A cold shock protein from Escherichia coli and an antibody Fv, one edit at a time

The target is a cold shock domain-containing protein from Escherichia coli: MEGVIKWFSEEKGYGFITATNNIDYYFHVSDIKGSLLPEKGQNAHFNAESTSKGHRAKNITLTKNNIASDNRLDFCKNCNKKSFQE

The binder is an antibody Fv with heavy and light chains, each numbered sequentially from its first residue: VH: QVQLQQSDAELVKPGASVKISCKASGYTFTRFYMHWVKQKPEQGLEWIGYIRMYDGSTKYNEKFKGKATLTADKSSSTAYMQLNSLTSEDSAVYFCKMVPGPYWGQGTTLTVSS VL: DIVMTQSQKFMSTSLGNRVSVTCKASQNVGNDVAWFQQKPGQSPKTLIYSAILNLSGVPDRFTGSGSGTDFTLTINNVQSEDLAEYFCQQSLNGTATFGGGTKLEIK

Every structure and outcome here is computed, not measured: a change in binding means that a structure prediction model rates the variant's interface higher or lower.

Which direction does the predicted affinity for the target move when heavy F29Y and heavy P102E are made together? Upward, and both edits enter the parent sequence. The starting Fv gives no trustworthy model of the interface, so its contacts can't be compared. In the new model, heavy Tyr29, in the first heavy loop (CDR H1), lies against target Ser35 and Leu37, while heavy Glu102, in the third (CDR H3), only grazes target His28. A tyrosine can cover a nonpolar leucine and still tolerate a polar serine, but the step can't say which edit matters more.

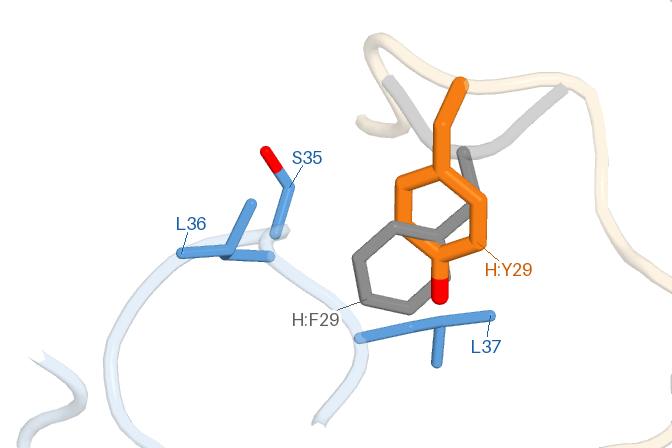
Close-up of heavy F29Y, with the old side chain in gray, the new one in orange and target residues Ser35, Leu36 and Leu37 in blue. In every panel, a dashed line is a polar contact in that particular model; the description keeps to bonds found in a majority of the models.

Does heavy E102S weaken or strengthen the predicted association with the target? It weakens it, so Glu102 stays. This CDR H3 glutamate has only slight contact with target His28, and the serine variant yields no reliable model to set beside it. Serine is shorter and uncharged, so the loss may reflect missing reach or missing negative charge, though so light a contact is thin evidence.

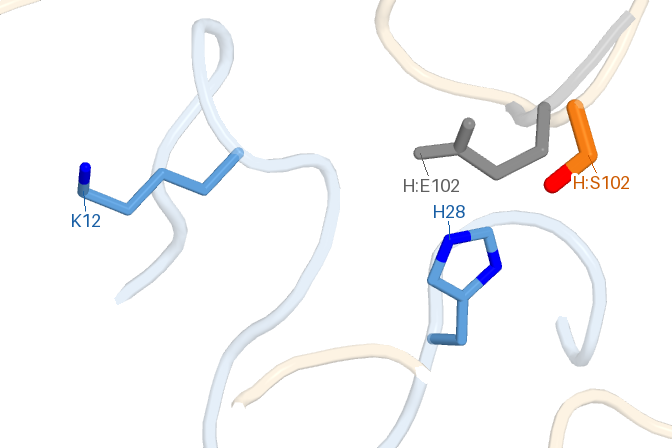
Close-up of heavy E102S, with target residues Lys12 and His28.

Sort light L53Y into one of three bins: stronger binder, weaker binder or no change. No change is predicted, and the parent sequence keeps its leucine. Position 53 is in the second light loop (CDR L2), and both side chains rest on target Tyr26 and Lys53. Around them, heavy Tyr29 gains contact with target Val29 and light Tyr49 hydrogen-bonds to the backbone of His28, but light Ile52 loses a backbone hydrogen bond to Lys53 and heavy Val99 leaves Glu11. An aromatic ring seems to cover this patch about as well as leucine does.

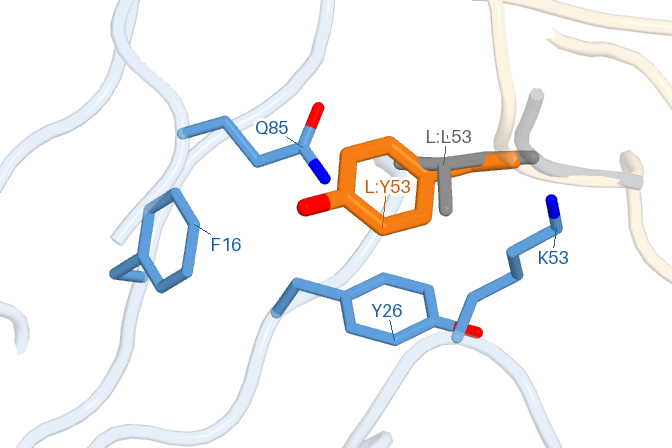
Close-up of light L53Y, with target residues Phe16, Tyr26, Lys53 and Gln85.

Which better describes heavy P100G: a stronger predicted binder than the parent sequence, or a weaker one? Neither; the two are modelled as equivalent, and Pro100 remains. In CDR H3, the proline sits against target Phe8, Val29 and Leu37. Glycine, with no side chain, has only light contact with Lys12 and His28, and light Leu53 also loses its packing on Lys53. The contacts would suggest a loss, so they don't explain the level result.

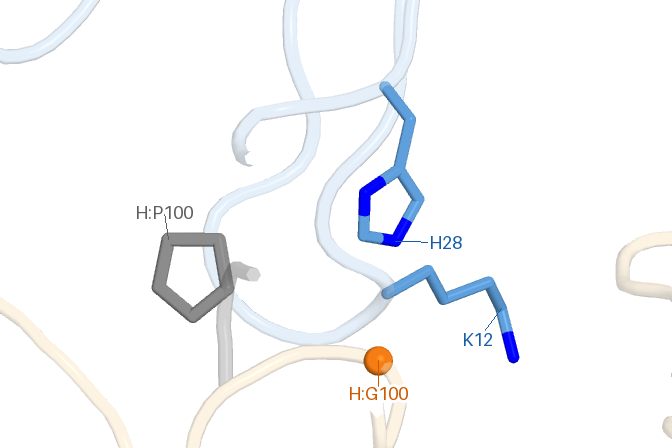
Close-up of heavy P100G, the old binder laid onto the new pose, with target residues Lys12 and His28.

Is it correct to say that heavy E102D combined with light L53E outperforms the parent sequence in predicted binding? Incorrect; it falls behind, and neither edit is kept. The pair gives no dependable model. Heavy Asp102 keeps the negative charge on a shorter side chain, while light Glu53 puts a charge where leucine had packed against target Tyr26 and Lys53. Either change could be costly, and the step doesn't separate them.

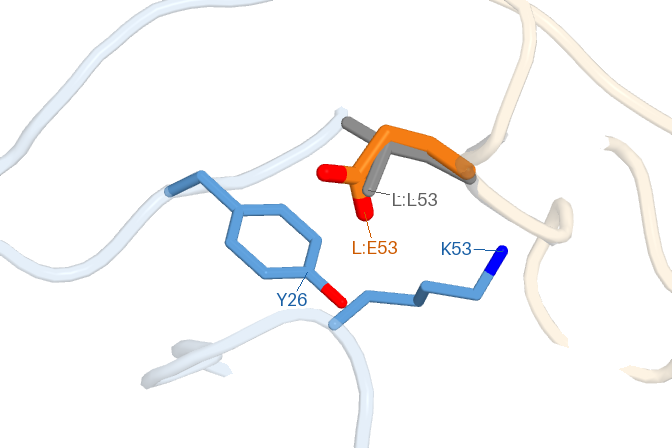
Close-up of light L53E, the variant laid onto the earlier design's pose, with target residues Tyr26 and Lys53.

Which way does heavy Y50Q move the predicted affinity? Nowhere; it stays put, and Tyr50 is retained. This residue, in the second heavy loop (CDR H2), makes only marginal contact with target Glu11, and glutamine does the same. Light Leu53 loses its packing on Lys53, without visible cost. With so little contact to begin with, the aromatic ring is probably not needed here.

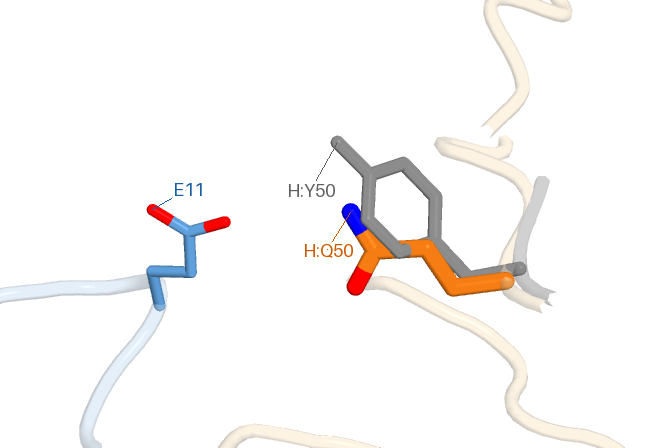
Close-up of heavy Y50Q, the old binder laid onto the new pose, with target residue Glu11.

Does light I52Q weaken or strengthen the modelled association? It does neither, and Ile52 stays in the parent sequence. This CDR L2 residue packs on target Lys53 and also makes a hydrogen bond to it through its own backbone. Glutamine keeps the packing but not the hydrogen bond, and neighboring Leu53 loses its hold on the same lysine. Glutamine's polar end and flexible chain plausibly suit a lysine as well as isoleucine does.

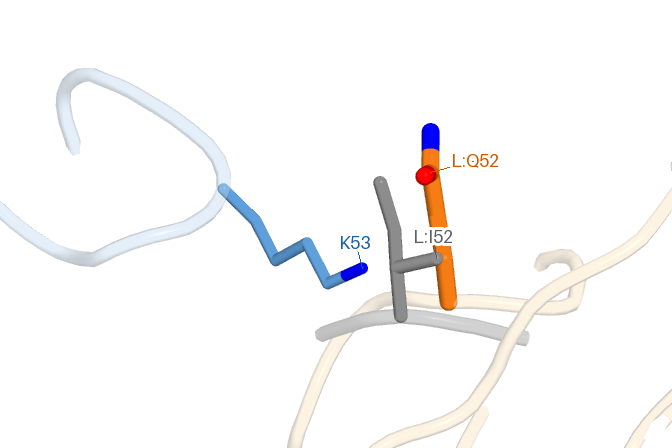
Close-up of light I52Q, with target residue Lys53.

Into which bin does light Y49N go: stronger, weaker or unchanged? The weaker one, by prediction, so the tyrosine stays. Light Tyr49 is a framework residue just before CDR L2, and it packs against target Tyr14 and His28. With asparagine no confident interface can be drawn. A small polar side chain probably makes a poor replacement for a broad aromatic one beside two target rings.

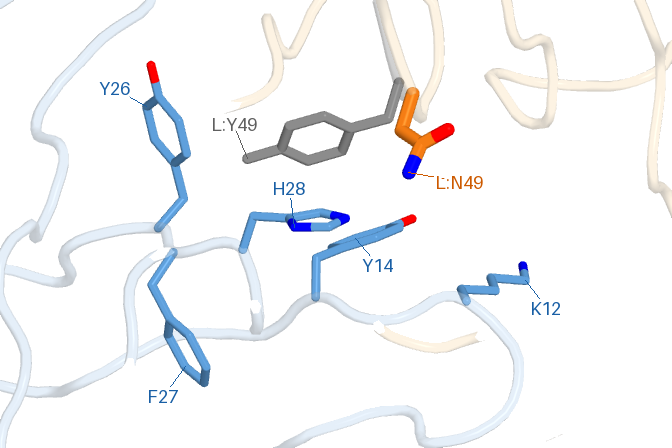
Close-up of light Y49N, the variant laid onto the earlier design's pose, with target residues Lys12, Tyr14, Tyr26, Phe27 and His28.

Is light Y49Q better described as a stronger predicted binder than the parent sequence, or a weaker one? A weaker one, and it is set aside. Glutamine is longer than asparagine but equally polar, and again the model settles on no clear interface in place of the packing on target Tyr14 and His28. Extra length alone doesn't rescue the position, which hints that polarity is the trouble.

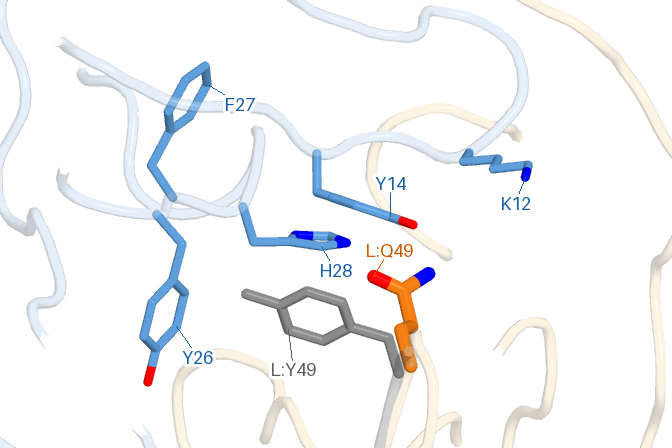
Close-up of light Y49Q, the variant laid onto the earlier design's pose, with target residues Lys12, Tyr14, Tyr26, Phe27 and His28.

Would it be correct to say that heavy Y29K with light Y49H outperforms the parent sequence? Incorrect; it is predicted to bind less well, and both tyrosines remain. The parent's heavy Tyr29 covers target Ser35 and Leu37, and its light Tyr49 covers Tyr14 and His28; with both replaced, neither contact can be modelled with confidence. Lysine brings a charge to a leucine, and histidine is smaller and more polar than tyrosine, but the blame can't be divided.

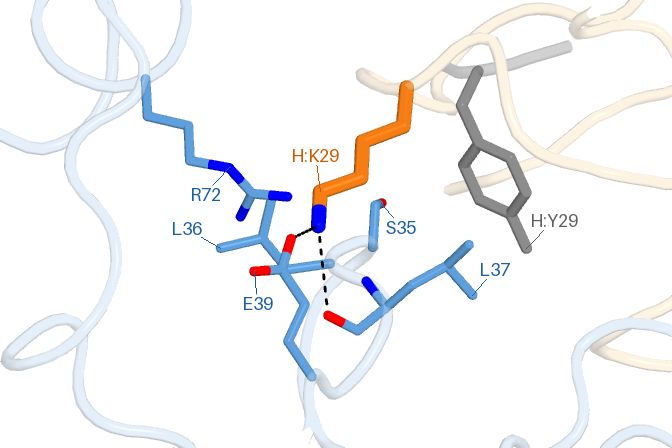
Close-up of heavy Y29K, with target residues Ser35, Leu36, Leu37, Glu39 and Arg72.

Which direction does predicted affinity take with heavy G101H? Upward, by a large margin, and His101 joins the parent sequence. In CDR H3, Gly101 merely brushes target His28 and Val29. His101 packs on Val29, Ser35 and Leu37 and hydrogen-bonds to the backbone of Ser35. The whole pose shifts: heavy Tyr27 also hydrogen-bonds to Ser35's backbone and heavy Pro100 reaches Glu10 and Gly13, while heavy Tyr29 gives up Ser35 and Leu37 and heavy Val99 gives up Glu11. The likely reason is that histidine offers both a ring and a polar group where glycine has no side chain.

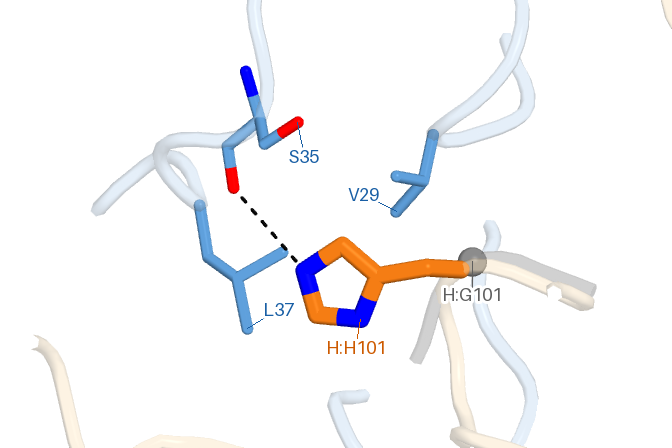
Close-up of heavy G101H, the old binder laid onto the new pose, with target residues Val29, Ser35 and Leu37.

Does heavy Y54K weaken or strengthen the predicted association? It strengthens it, and Lys54 is carried forward. Yet neither the old tyrosine nor the new lysine, both in CDR H2, keeps a steady contact with the target. The contacts therefore leave this gain unexplained.

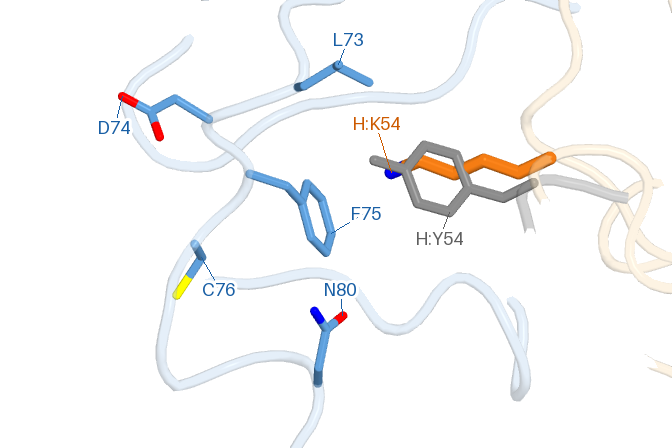
Close-up of heavy Y54K, with target residues Leu73, Asp74, Phe75, Cys76 and Asn80.

Stronger, weaker or no change: where does heavy Y33F belong? No change, according to the model, and Tyr33 stays. This CDR H1 edit removes only a hydroxyl, and either ring packs on target Glu11. Light Ile52 loses its packing on Lys53, with no evident penalty. The hydroxyl appears dispensable.

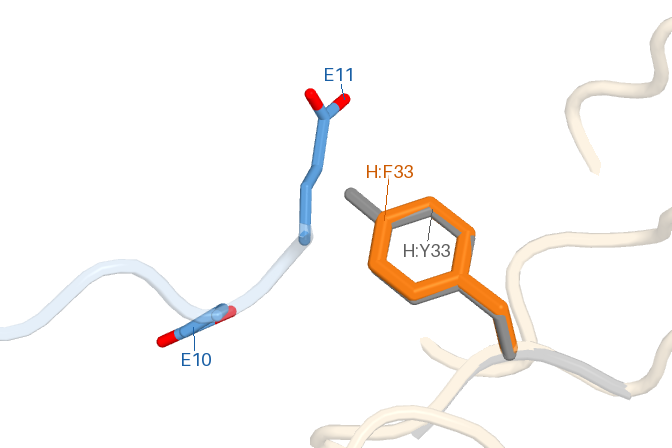
Close-up of heavy Y33F, the old binder laid onto the new pose, with target residues Glu10 and Glu11.

Is light Y49R a stronger predicted binder than the parent sequence, or a weaker one? A weaker one, so it goes no further. Arg49 has only glancing contact with target Glu11, Lys12 and His28, in place of packing on Tyr14 and His28. Heavy Tyr103 gains Ser35, light Leu53 gains Tyr14 and heavy Pro100 gains a backbone hydrogen bond to His28. Against that, heavy Arg31 loses its hydrogen bonds to the backbone of Leu37 and Pro38, and heavy Tyr33 leaves Glu11. A positive charge near Lys12 is a plausible handicap.

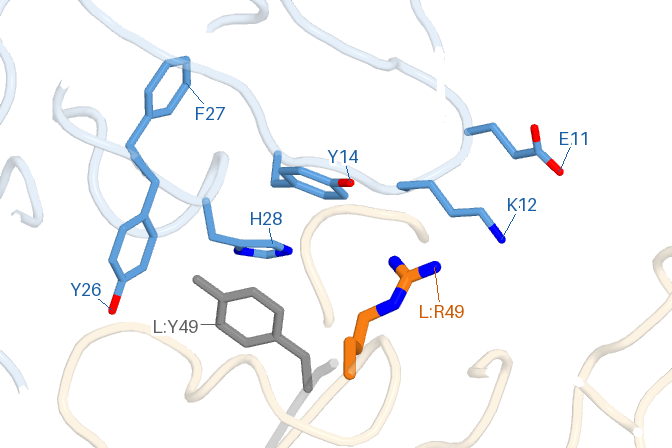
Close-up of light Y49R, with target residues Glu11, Lys12, Tyr14, Tyr26, Phe27 and His28.

Is it correct that light Y49V outperforms the parent sequence in predicted binding? Correct; it does better, and Val49 is kept. Valine hardly meets the target, with slight contact at Lys12 and His28. Heavy Tyr103 now packs on Ser35 and light Leu53 on Tyr14, though Leu53 lets go of Lys53. The first two gains also appear with arginine, so they can't be the whole story. What sets valine apart from the polar and charged replacements is that it is nonpolar, which may be what this spot favors.

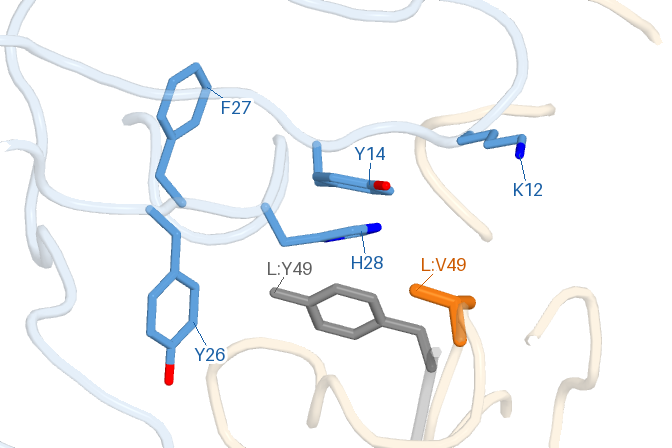
Close-up of light Y49V, with target residues Lys12, Tyr14, Tyr26, Phe27 and His28.

Which way does heavy K54S shift the predicted affinity? Nowhere, and Lys54 stays. The lysine now just reaches target Asn71, and the serine has no lasting contact at all. A long positive side chain is evidently not essential at this CDR H2 position.

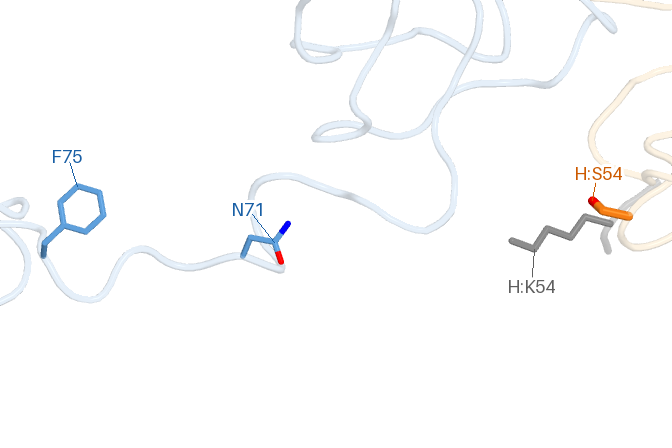
Close-up of heavy K54S, with target residues Asn71 and Phe75.

Does heavy R31Y weaken or strengthen the modelled association? It weakens it severely, and Arg31 is retained. In CDR H1, the arginine packs on target Glu10 and Leu37, forms a salt bridge with Glu10 and hydrogen-bonds to the backbone of Leu37 and Pro38. Tyrosine packs on Leu37 and Ala68 only. New contacts from heavy Pro100 to His28 and heavy His101 to Val29 don't compensate. Tyrosine carries no positive charge to pair with Glu10, which probably accounts for much of the loss.

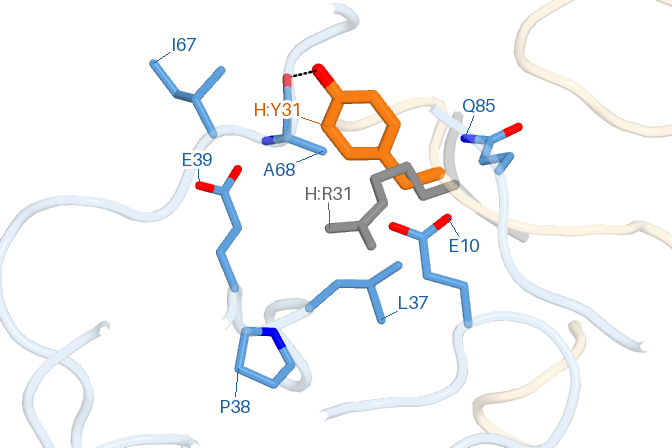
Close-up of heavy R31Y, with target residues Glu10, Leu37, Pro38, Glu39, Ile67, Ala68 and Gln85.

Sort light S50R the same way: stronger, weaker or no change? Weaker, by prediction, and Ser50 stays. This CDR L2 serine barely meets target Tyr14. Arginine hydrogen-bonds to Tyr14 and packs on it, Asn80 and Phe84, but it also sets a positive charge close to Lys12, and heavy Tyr103 loses Ser35. Repulsion between like charges may outweigh the added contact.

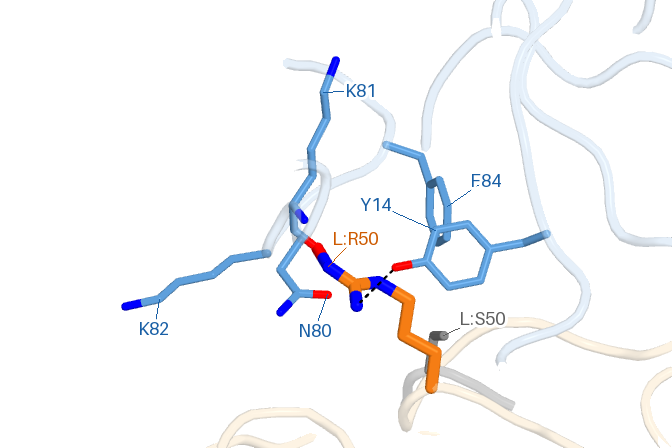
Close-up of light S50R, with target residues Tyr14, Asn80, Lys81, Lys82 and Phe84.

Which sequence is best overall? The one carrying heavy F29Y, P102E, G101H and Y54K with light Y49V, predicted to bind far better than the starting Fv: VH: QVQLQQSDAELVKPGASVKISCKASGYTYTRFYMHWVKQKPEQGLEWIGYIRMKDGSTKYNEKFKGKATLTADKSSSTAYMQLNSLTSEDSAVYFCKMVPHEYWGQGTTLTVSS VL: DIVMTQSQKFMSTSLGNRVSVTCKASQNVGNDVAWFQQKPGQSPKTLIVSAILNLSGVPDRFTGSGSGTDFTLTINNVQSEDLAEYFCQQSLNGTATFGGGTKLEIK

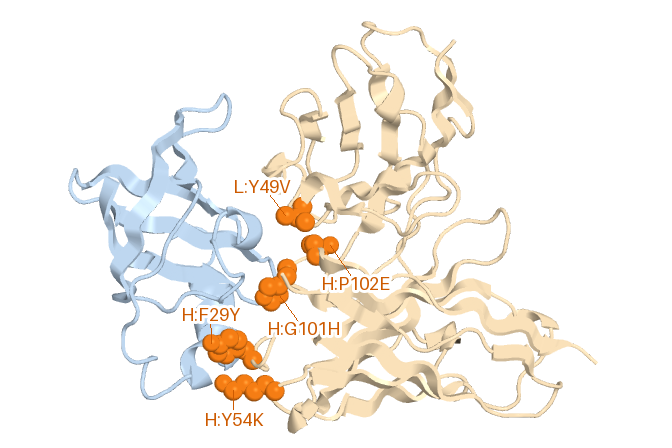
The whole final complex, with the target in pale blue, the binder in pale orange and the side chains that differ from the start as orange spheres.

What, then, does this target want from a binder? The predictions favor a long, positive side chain at heavy 31, where arginine pairs with target Glu10 and holds the backbone of Leu37 and Pro38. At heavy 101 they favor histidine over glycine, since it both packs on the Ser35 and Leu37 stretch and hydrogen-bonds there. Heavy Tyr27 and Tyr103 support the same stretch.

On the light chain, Leu53 packs on target Tyr14 and Tyr26, and tyrosine also serves there. Light 49 favors valine, then tyrosine, over asparagine, glutamine or arginine. Light Asp32 forms a salt bridge with target Lys12, while light Ile52, Asn54, Ser56 and Gly64 add hydrogen bonds through their own backbones.

What is best avoided? Positive charge near target Lys12, as at light 49 and 50, and the loss of Arg31. Glutamate at heavy 102 is favored over serine. Aspartate there, glutamate at light 53, and lysine at heavy 29 with histidine at light 49 were each tried only in losing pairs, so their separate effects stay open. Heavy 33, 50 and 100 and light 52 tolerate the single changes tried, though all but heavy 33 were tested before the pose shifted. At heavy 54, lysine and serine look equivalent, and lysine's advantage over tyrosine remains unexplained.